User: A serine that becomes a pyruvoyl cofactor on self-cleavage marks this site on bacterial S-adenosylmethionine decarboxylase proenzyme.

The target is: MDTRGRHLLVEYHGCAEGLLDDLAAVEALMNRAAVAANTTVVASVFHPFQPQGVSGVVVIEESHLSIHTWPEYGYAAVDFYTCGQGIPEEAHAVLREGLGAERAEVMTIDRGLALRGRGCRVRAHVAEGSDGTVSYREPAPSESAPRPAARGEAAP

The starting 63-residue minibinder is: GDFEEGYRLILRSLERAIRELKRALRETKDEETKELIRKAIAHLERQYQKELEELEEEKKAAQ

How do they meet?

Model: Two binder helices lie across the target's strands, one of which carries that serine, Ser63. Every structure and outcome here is computed rather than measured. Edited residues always belong to the binder, and the partners they touch to the target.

User: In helix 2, Glu51 hydrogen-bonds to target Tyr81 and forms a salt bridge with Arg111. If built, would p.Glu51Gln beat the starting design?

Model: Probably not; it is predicted to fall short. Gln51 only grazes both partners, suggesting that the negative charge matters beside Arg111.

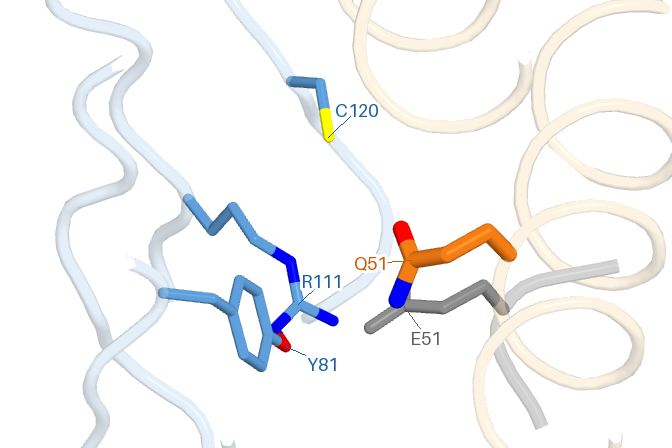
p.Glu51Gln near Tyr81 and Arg111, with the old side chain gray, the new one orange and target residues blue. Dashes in these pictures mark polar contacts in a single prediction; some don't hold up in repeat predictions, and the text doesn't count them.

User: Further along, Glu54 pairs with target Arg4 and Arg111, and Glu58 hydrogen-bonds to the backbone of loop residues Gly117 to Gly119. Is p.Glu54Ile with p.Glu58Asp an upgrade?

Model: No, a large predicted downgrade. No reliable binding arrangement emerges. Lost charge pairing may contribute, but neither edit is isolated.

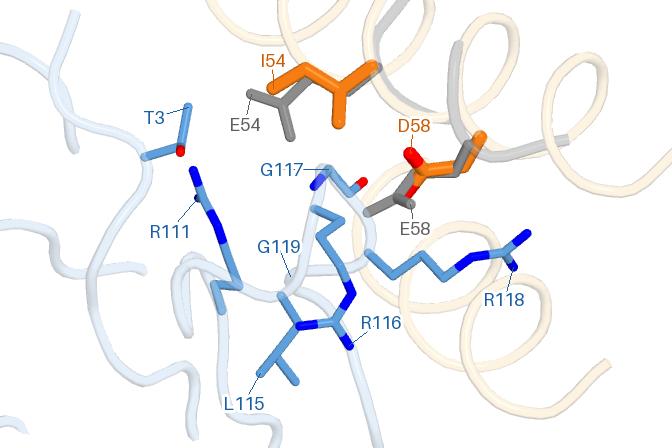
p.Glu54Ile and p.Glu58Asp near target Arg111 and Arg118.

User: Arg16 in helix 1 rests against target His68. Does p.Arg16Lys with p.Glu58Asp strengthen or weaken the predicted complex?

Model: It weakens the modelled complex. The binder shifts, Lys16 pairs with target Asp79, and Asp58 hardly reaches the loop, perhaps because it is shorter.

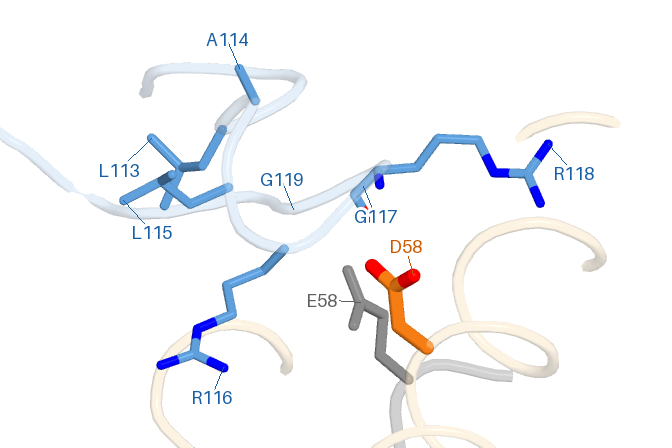
p.Glu58Asp beside target Gly117, Arg118 and Gly119.

User: Thr33 in helix 2 has no steady partner. Would p.Thr33His be expected to bind better than the start?

Model: Yes, it is predicted to, and it becomes the best design so far. His33 hydrogen-bonds to target His47. Its longer reach plausibly adds an anchor that outweighs binder Ile37 losing target Val45.

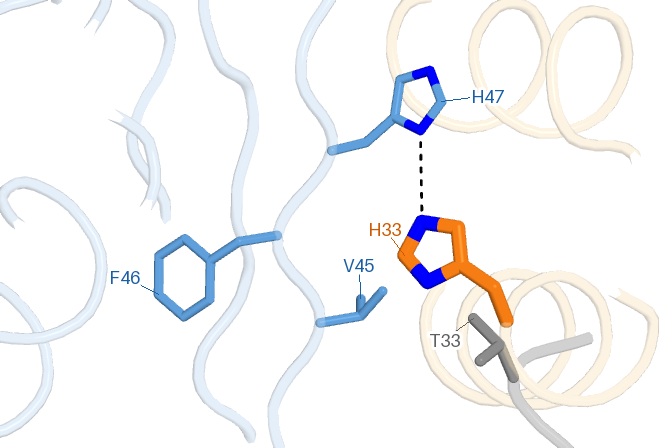
p.Thr33His beside target Val45, Phe46 and His47.

User: Glu20 in helix 1 touches target His68, and Leu36 in helix 2 touches Val45. Is p.Glu20His with p.Leu36Lys an upgrade?

Model: Yes, a predicted upgrade, and both carry forward. His20 hydrogen-bonds to target Ser55 and His68 and lies against Trp70, while Lys36 keeps Val45. A polar ring seems suited to this aromatic patch, though either edit could be responsible.

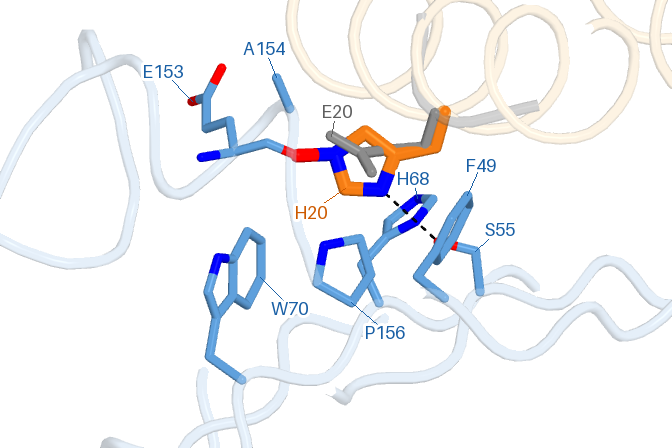
p.Glu20His among target Ser55, His68 and Trp70.

User: Lys36 sits on target Val45, and Glu58 now only skims the loop. Does p.Lys36Trp with p.Glu58Gln strengthen or weaken modelled binding?

Model: It sharply weakens predicted binding. Trp36 meets target Ala43 instead, and Gln58 stays peripheral. The bulky ring may fit poorly, but two charges also disappear.

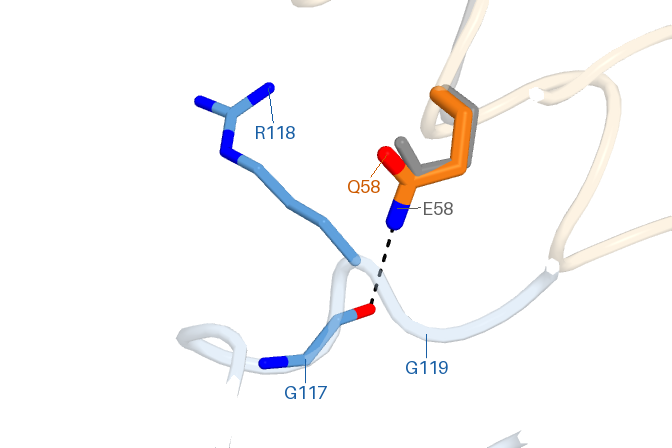
p.Glu58Gln beside target Gly117 and Arg118.

User: Ala24 in helix 1 nestles against target His47 and Phe49. His43 in helix 2 meets Val59, Glu62 and the Ser63 backbone. Would p.Ala24His with p.His43Tyr beat the best design so far?

Model: Probably not; it is expected to fall far short. Tyr43 keeps the backbone bond, but His24 loses Phe49, and binder Arg23 loses its bond to target Gln50. Crowding at position 24 is one possible cause.

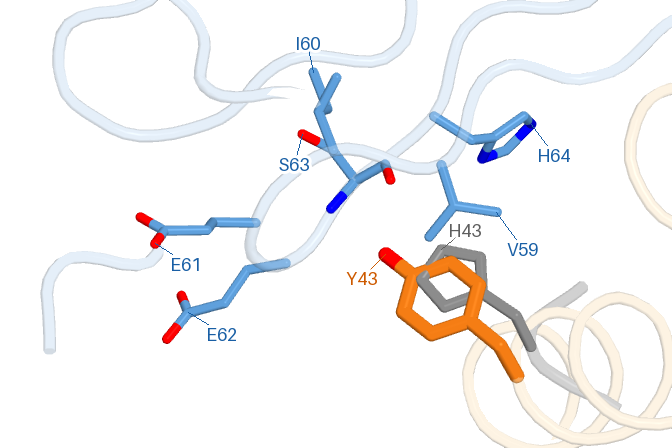
p.His43Tyr near target Val59, Glu62 and Ser63.

User: Arg19 in helix 1 just brushes target Glu153. Is p.Arg19Gly an upgrade?

Model: No, a predicted downgrade. Gly19 has no steady partner, and binder Glu27 loses target Phe49. Glycine's flexibility may destabilize the helix.

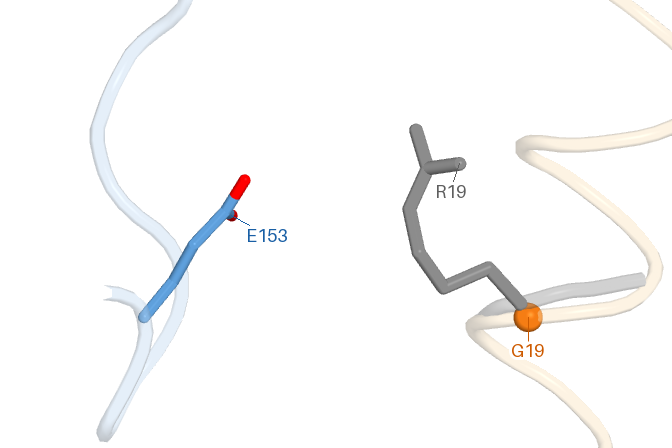
p.Arg19Gly near target Glu153.

User: Thr28, in the binder's connecting loop, grazes target His47. Does p.Thr28Asn strengthen or weaken the modelled complex?

Model: It is predicted to weaken it. Asn28 still grazes His47, but binder His33 loses its hydrogen bond there, so the loop may help position that anchor.

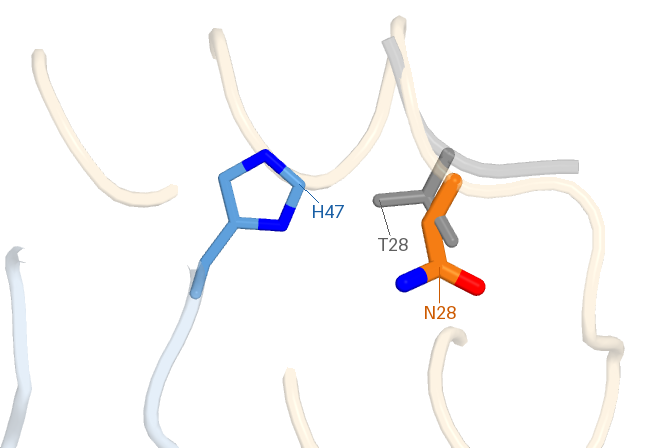
p.Thr28Asn beside target His47.

User: In helix 1, Leu14 lightly touches target His64 and Tyr81, and Ala17 brushes His68. Would p.Leu14Val with p.Ala17His improve predicted binding?

Model: Probably not; the predictions are about even, so neither is kept. His17 reaches target Ser66 and Ile67 while Val14 stays marginal. Losses may offset the gain, including binder Arg16's contact with target His68.

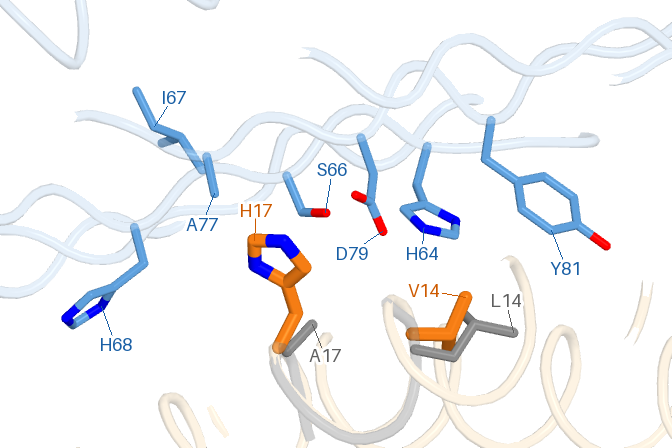
p.Leu14Val and p.Ala17His near target His64, Ser66 and His68.

User: Gly6 in helix 1 skims target Ile109, Cys120 and Val122, and Ala17 still brushes His68. Is p.Gly6Ala with p.Ala17Ser an upgrade?

Model: Yes, a computed upgrade, and both join the best design so far. Ala6 settles against target Cys120 and Arg121, and Ser17 hydrogen-bonds to Ser66 and His68. A helix-favoring methyl and a compact hydroxyl could each help; their shares are unknown.

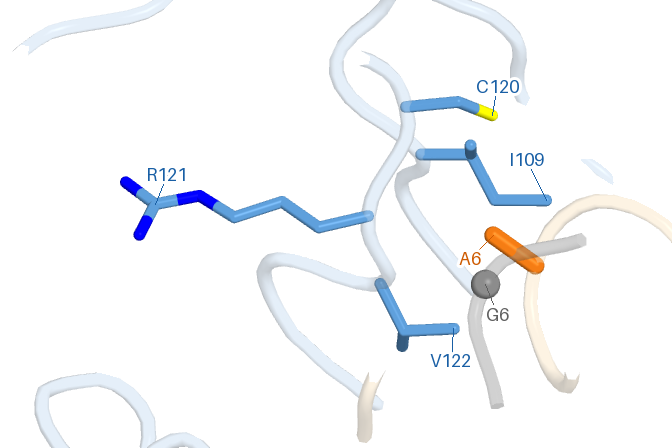
p.Gly6Ala beside target Cys120 and Arg121.

User: Nearby, Phe3 grazes target Cys120, and Ile10 lies against His7 and Ile109. Does p.Phe3Leu with p.Ile10Ala strengthen or weaken predicted binding?

Model: It weakens modelled binding. Leu3 stays peripheral, while Ala10 loses Ile109 and scarcely reaches His7, probably leaving a hydrophobic space underfilled.

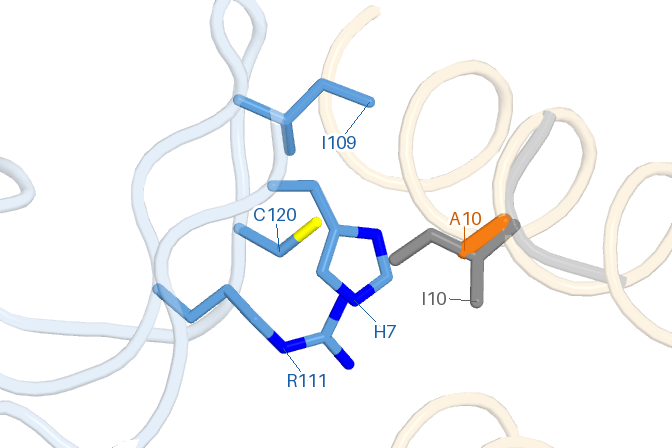
p.Ile10Ala near target His7 and Ile109.

User: In helix 1, Tyr7 touches target Cys120, while Arg23 lies on Phe49 and hydrogen-bonds to the Gln50 backbone. Would p.Tyr7Ile with p.Arg23Ile come out ahead?

Model: Probably not; it is predicted to fall behind. Both isoleucines keep the packing, but the side chain of Ile23 cannot donate that hydrogen bond, which may explain the decline.

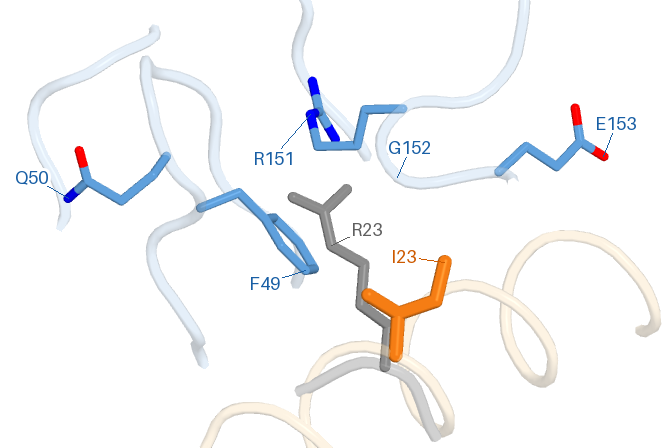
p.Arg23Ile beside target Phe49 and Gln50.

User: Ala6 meets target Cys120 and Arg121, and Ala24 meets His47 and Phe49. Is p.Ala6Tyr with p.Ala24His an upgrade?

Model: No, a steep predicted downgrade. Tyr6 hydrogen-bonds to target His7, but His24 again loses Phe49 and the binder shifts, giving up contacts with target Ser66 and Trp70. Either ring may be too large for its place.

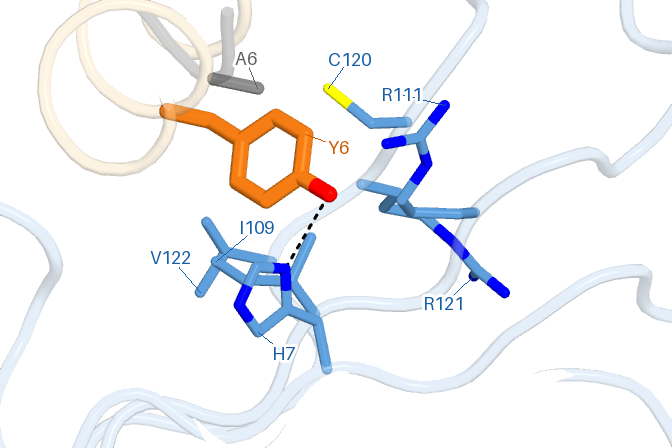
p.Ala6Tyr among target His7, Ile109 and Cys120.

User: Thr28 has only its glancing contact with target His47. Does p.Thr28Tyr strengthen or weaken the predicted complex?

Model: It weakens the computed complex. Tyr28 presses against His47, but binder His20 loses target Trp70, and binder Gln47 and Glu51 lose interactions with target Tyr81. Changing this loop again seems to disturb contacts elsewhere.

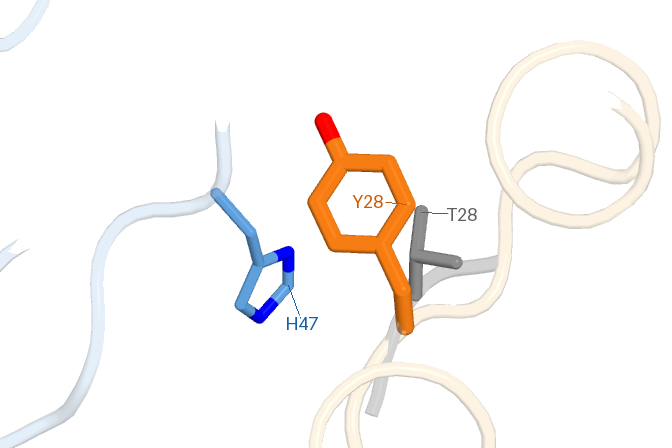
p.Thr28Tyr beside target His47.

User: Leu44 in helix 2 rests on target Val57 and His64. Would p.Leu44Phe beat the best design so far?

Model: Probably not; they are predicted to be about level, so leucine stays. Phe44 keeps both partners. New contacts between binder His43 and target His64 may balance lost hydrogen bonds to target Ser66 and Tyr81.

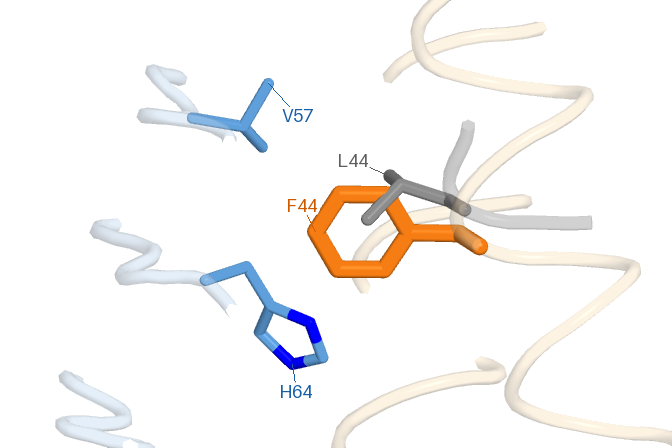
p.Leu44Phe beside target Val57 and His64.

User: Arg8 in helix 1 has no steady partner, while Ala24 touches target His47 and Phe49. Is p.Arg8Ala with p.Ala24Leu an upgrade?

Model: No, a large predicted downgrade. Leu24 loses Phe49, and binder Ser17 loses both hydrogen bonds. Each step enlarging position 24 fares much worse, suggesting tight space, though each includes another edit.

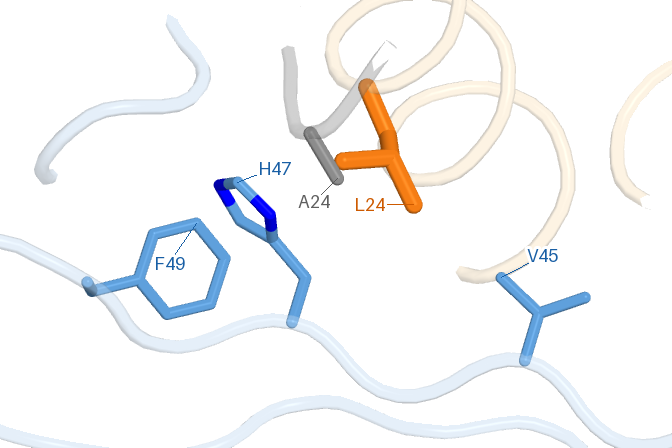
p.Ala24Leu near target His47 and Phe49.

User: Binder Leu9 in helix 1 touches target Met107, and Lys50 in helix 2 touches Thr3. Does p.Leu9Arg with p.Lys50Ile strengthen or weaken computed binding?

Model: Neither, by prediction, so they are not kept. Arg9 retains Met107, plausibly through its long carbon stem. Ile50 loses Thr3, hinting that this contact is minor.

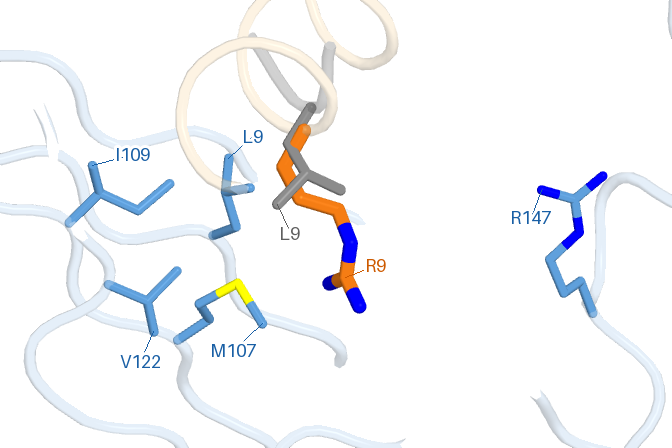
p.Leu9Arg near target Met107 and Ile109.

User: Ser13 in helix 1 hydrogen-bonds to target Asp79, and Arg8 remains unpartnered. Would p.Arg8Met with p.Ser13Ala be expected to bind better?

Model: Probably not; the predictions roughly tie, and the design stays unchanged. Met8 finds no partner and Ala13 only brushes target Leu9 and Asp79, so that bond appears dispensable.

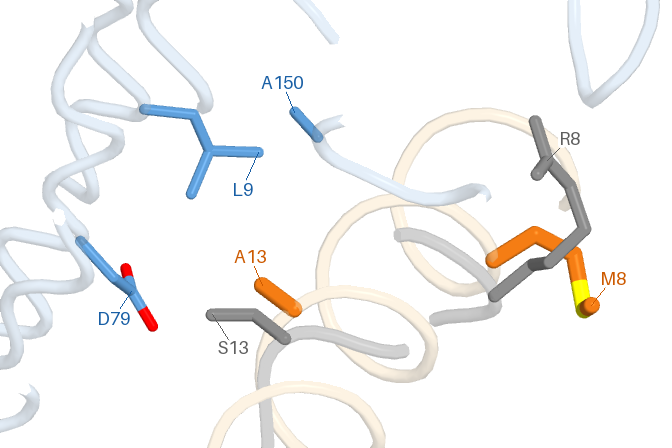
p.Arg8Met and p.Ser13Ala with target Leu9 and Asp79.

User: Which design is best overall?

Model: The one carrying p.Gly6Ala, p.Ala17Ser, p.Glu20His, p.Thr33His and p.Leu36Lys. It is predicted to bind far better than the start, with a confidently modelled interface.

Its sequence is: GDFEEAYRLILRSLERSIRHLKRALRETKDEEHKEKIRKAIAHLERQYQKELEELEEEKKAAQ

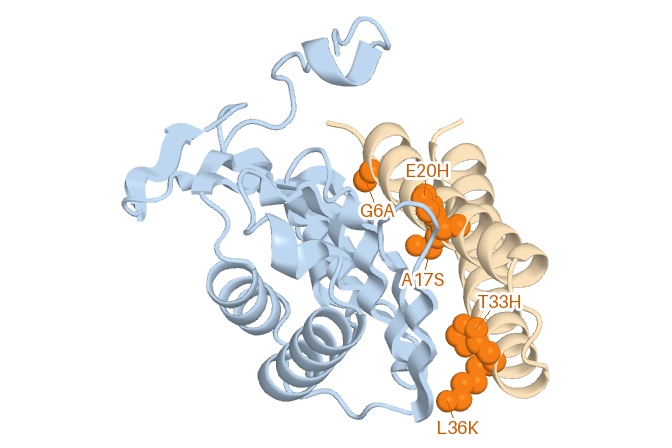
The final complex, with the target pale blue, the binder pale orange and changed side chains as orange spheres.

User: What does this target want from a binder?

Model: The predictions favor polar side chains that reach the target's histidines. Binder His33 against target His47 is the one gain isolated by a single edit. Binder Ser17 and His20, each introduced with another edit, suit the target patch of Ser66, His68 and Trp70. An acid at binder position 51 is favored beside target Tyr81 and Arg111, and binder Glu54 probably supports it.

Paired edits also point to hydrophobic bulk at binder position 10 against target His7 and Ile109, a long hydrogen-bond donor at 23, and small alanines at 6 and 24. Binder positions 9, 13, 44 and 50 appear more tolerant.

The predictions discourage glycine at binder position 19, asparagine or tyrosine at 28 and, less certainly, large side chains at 6, 24 and 36. A new contact seems to help only when the rest of the interface stays largely in place.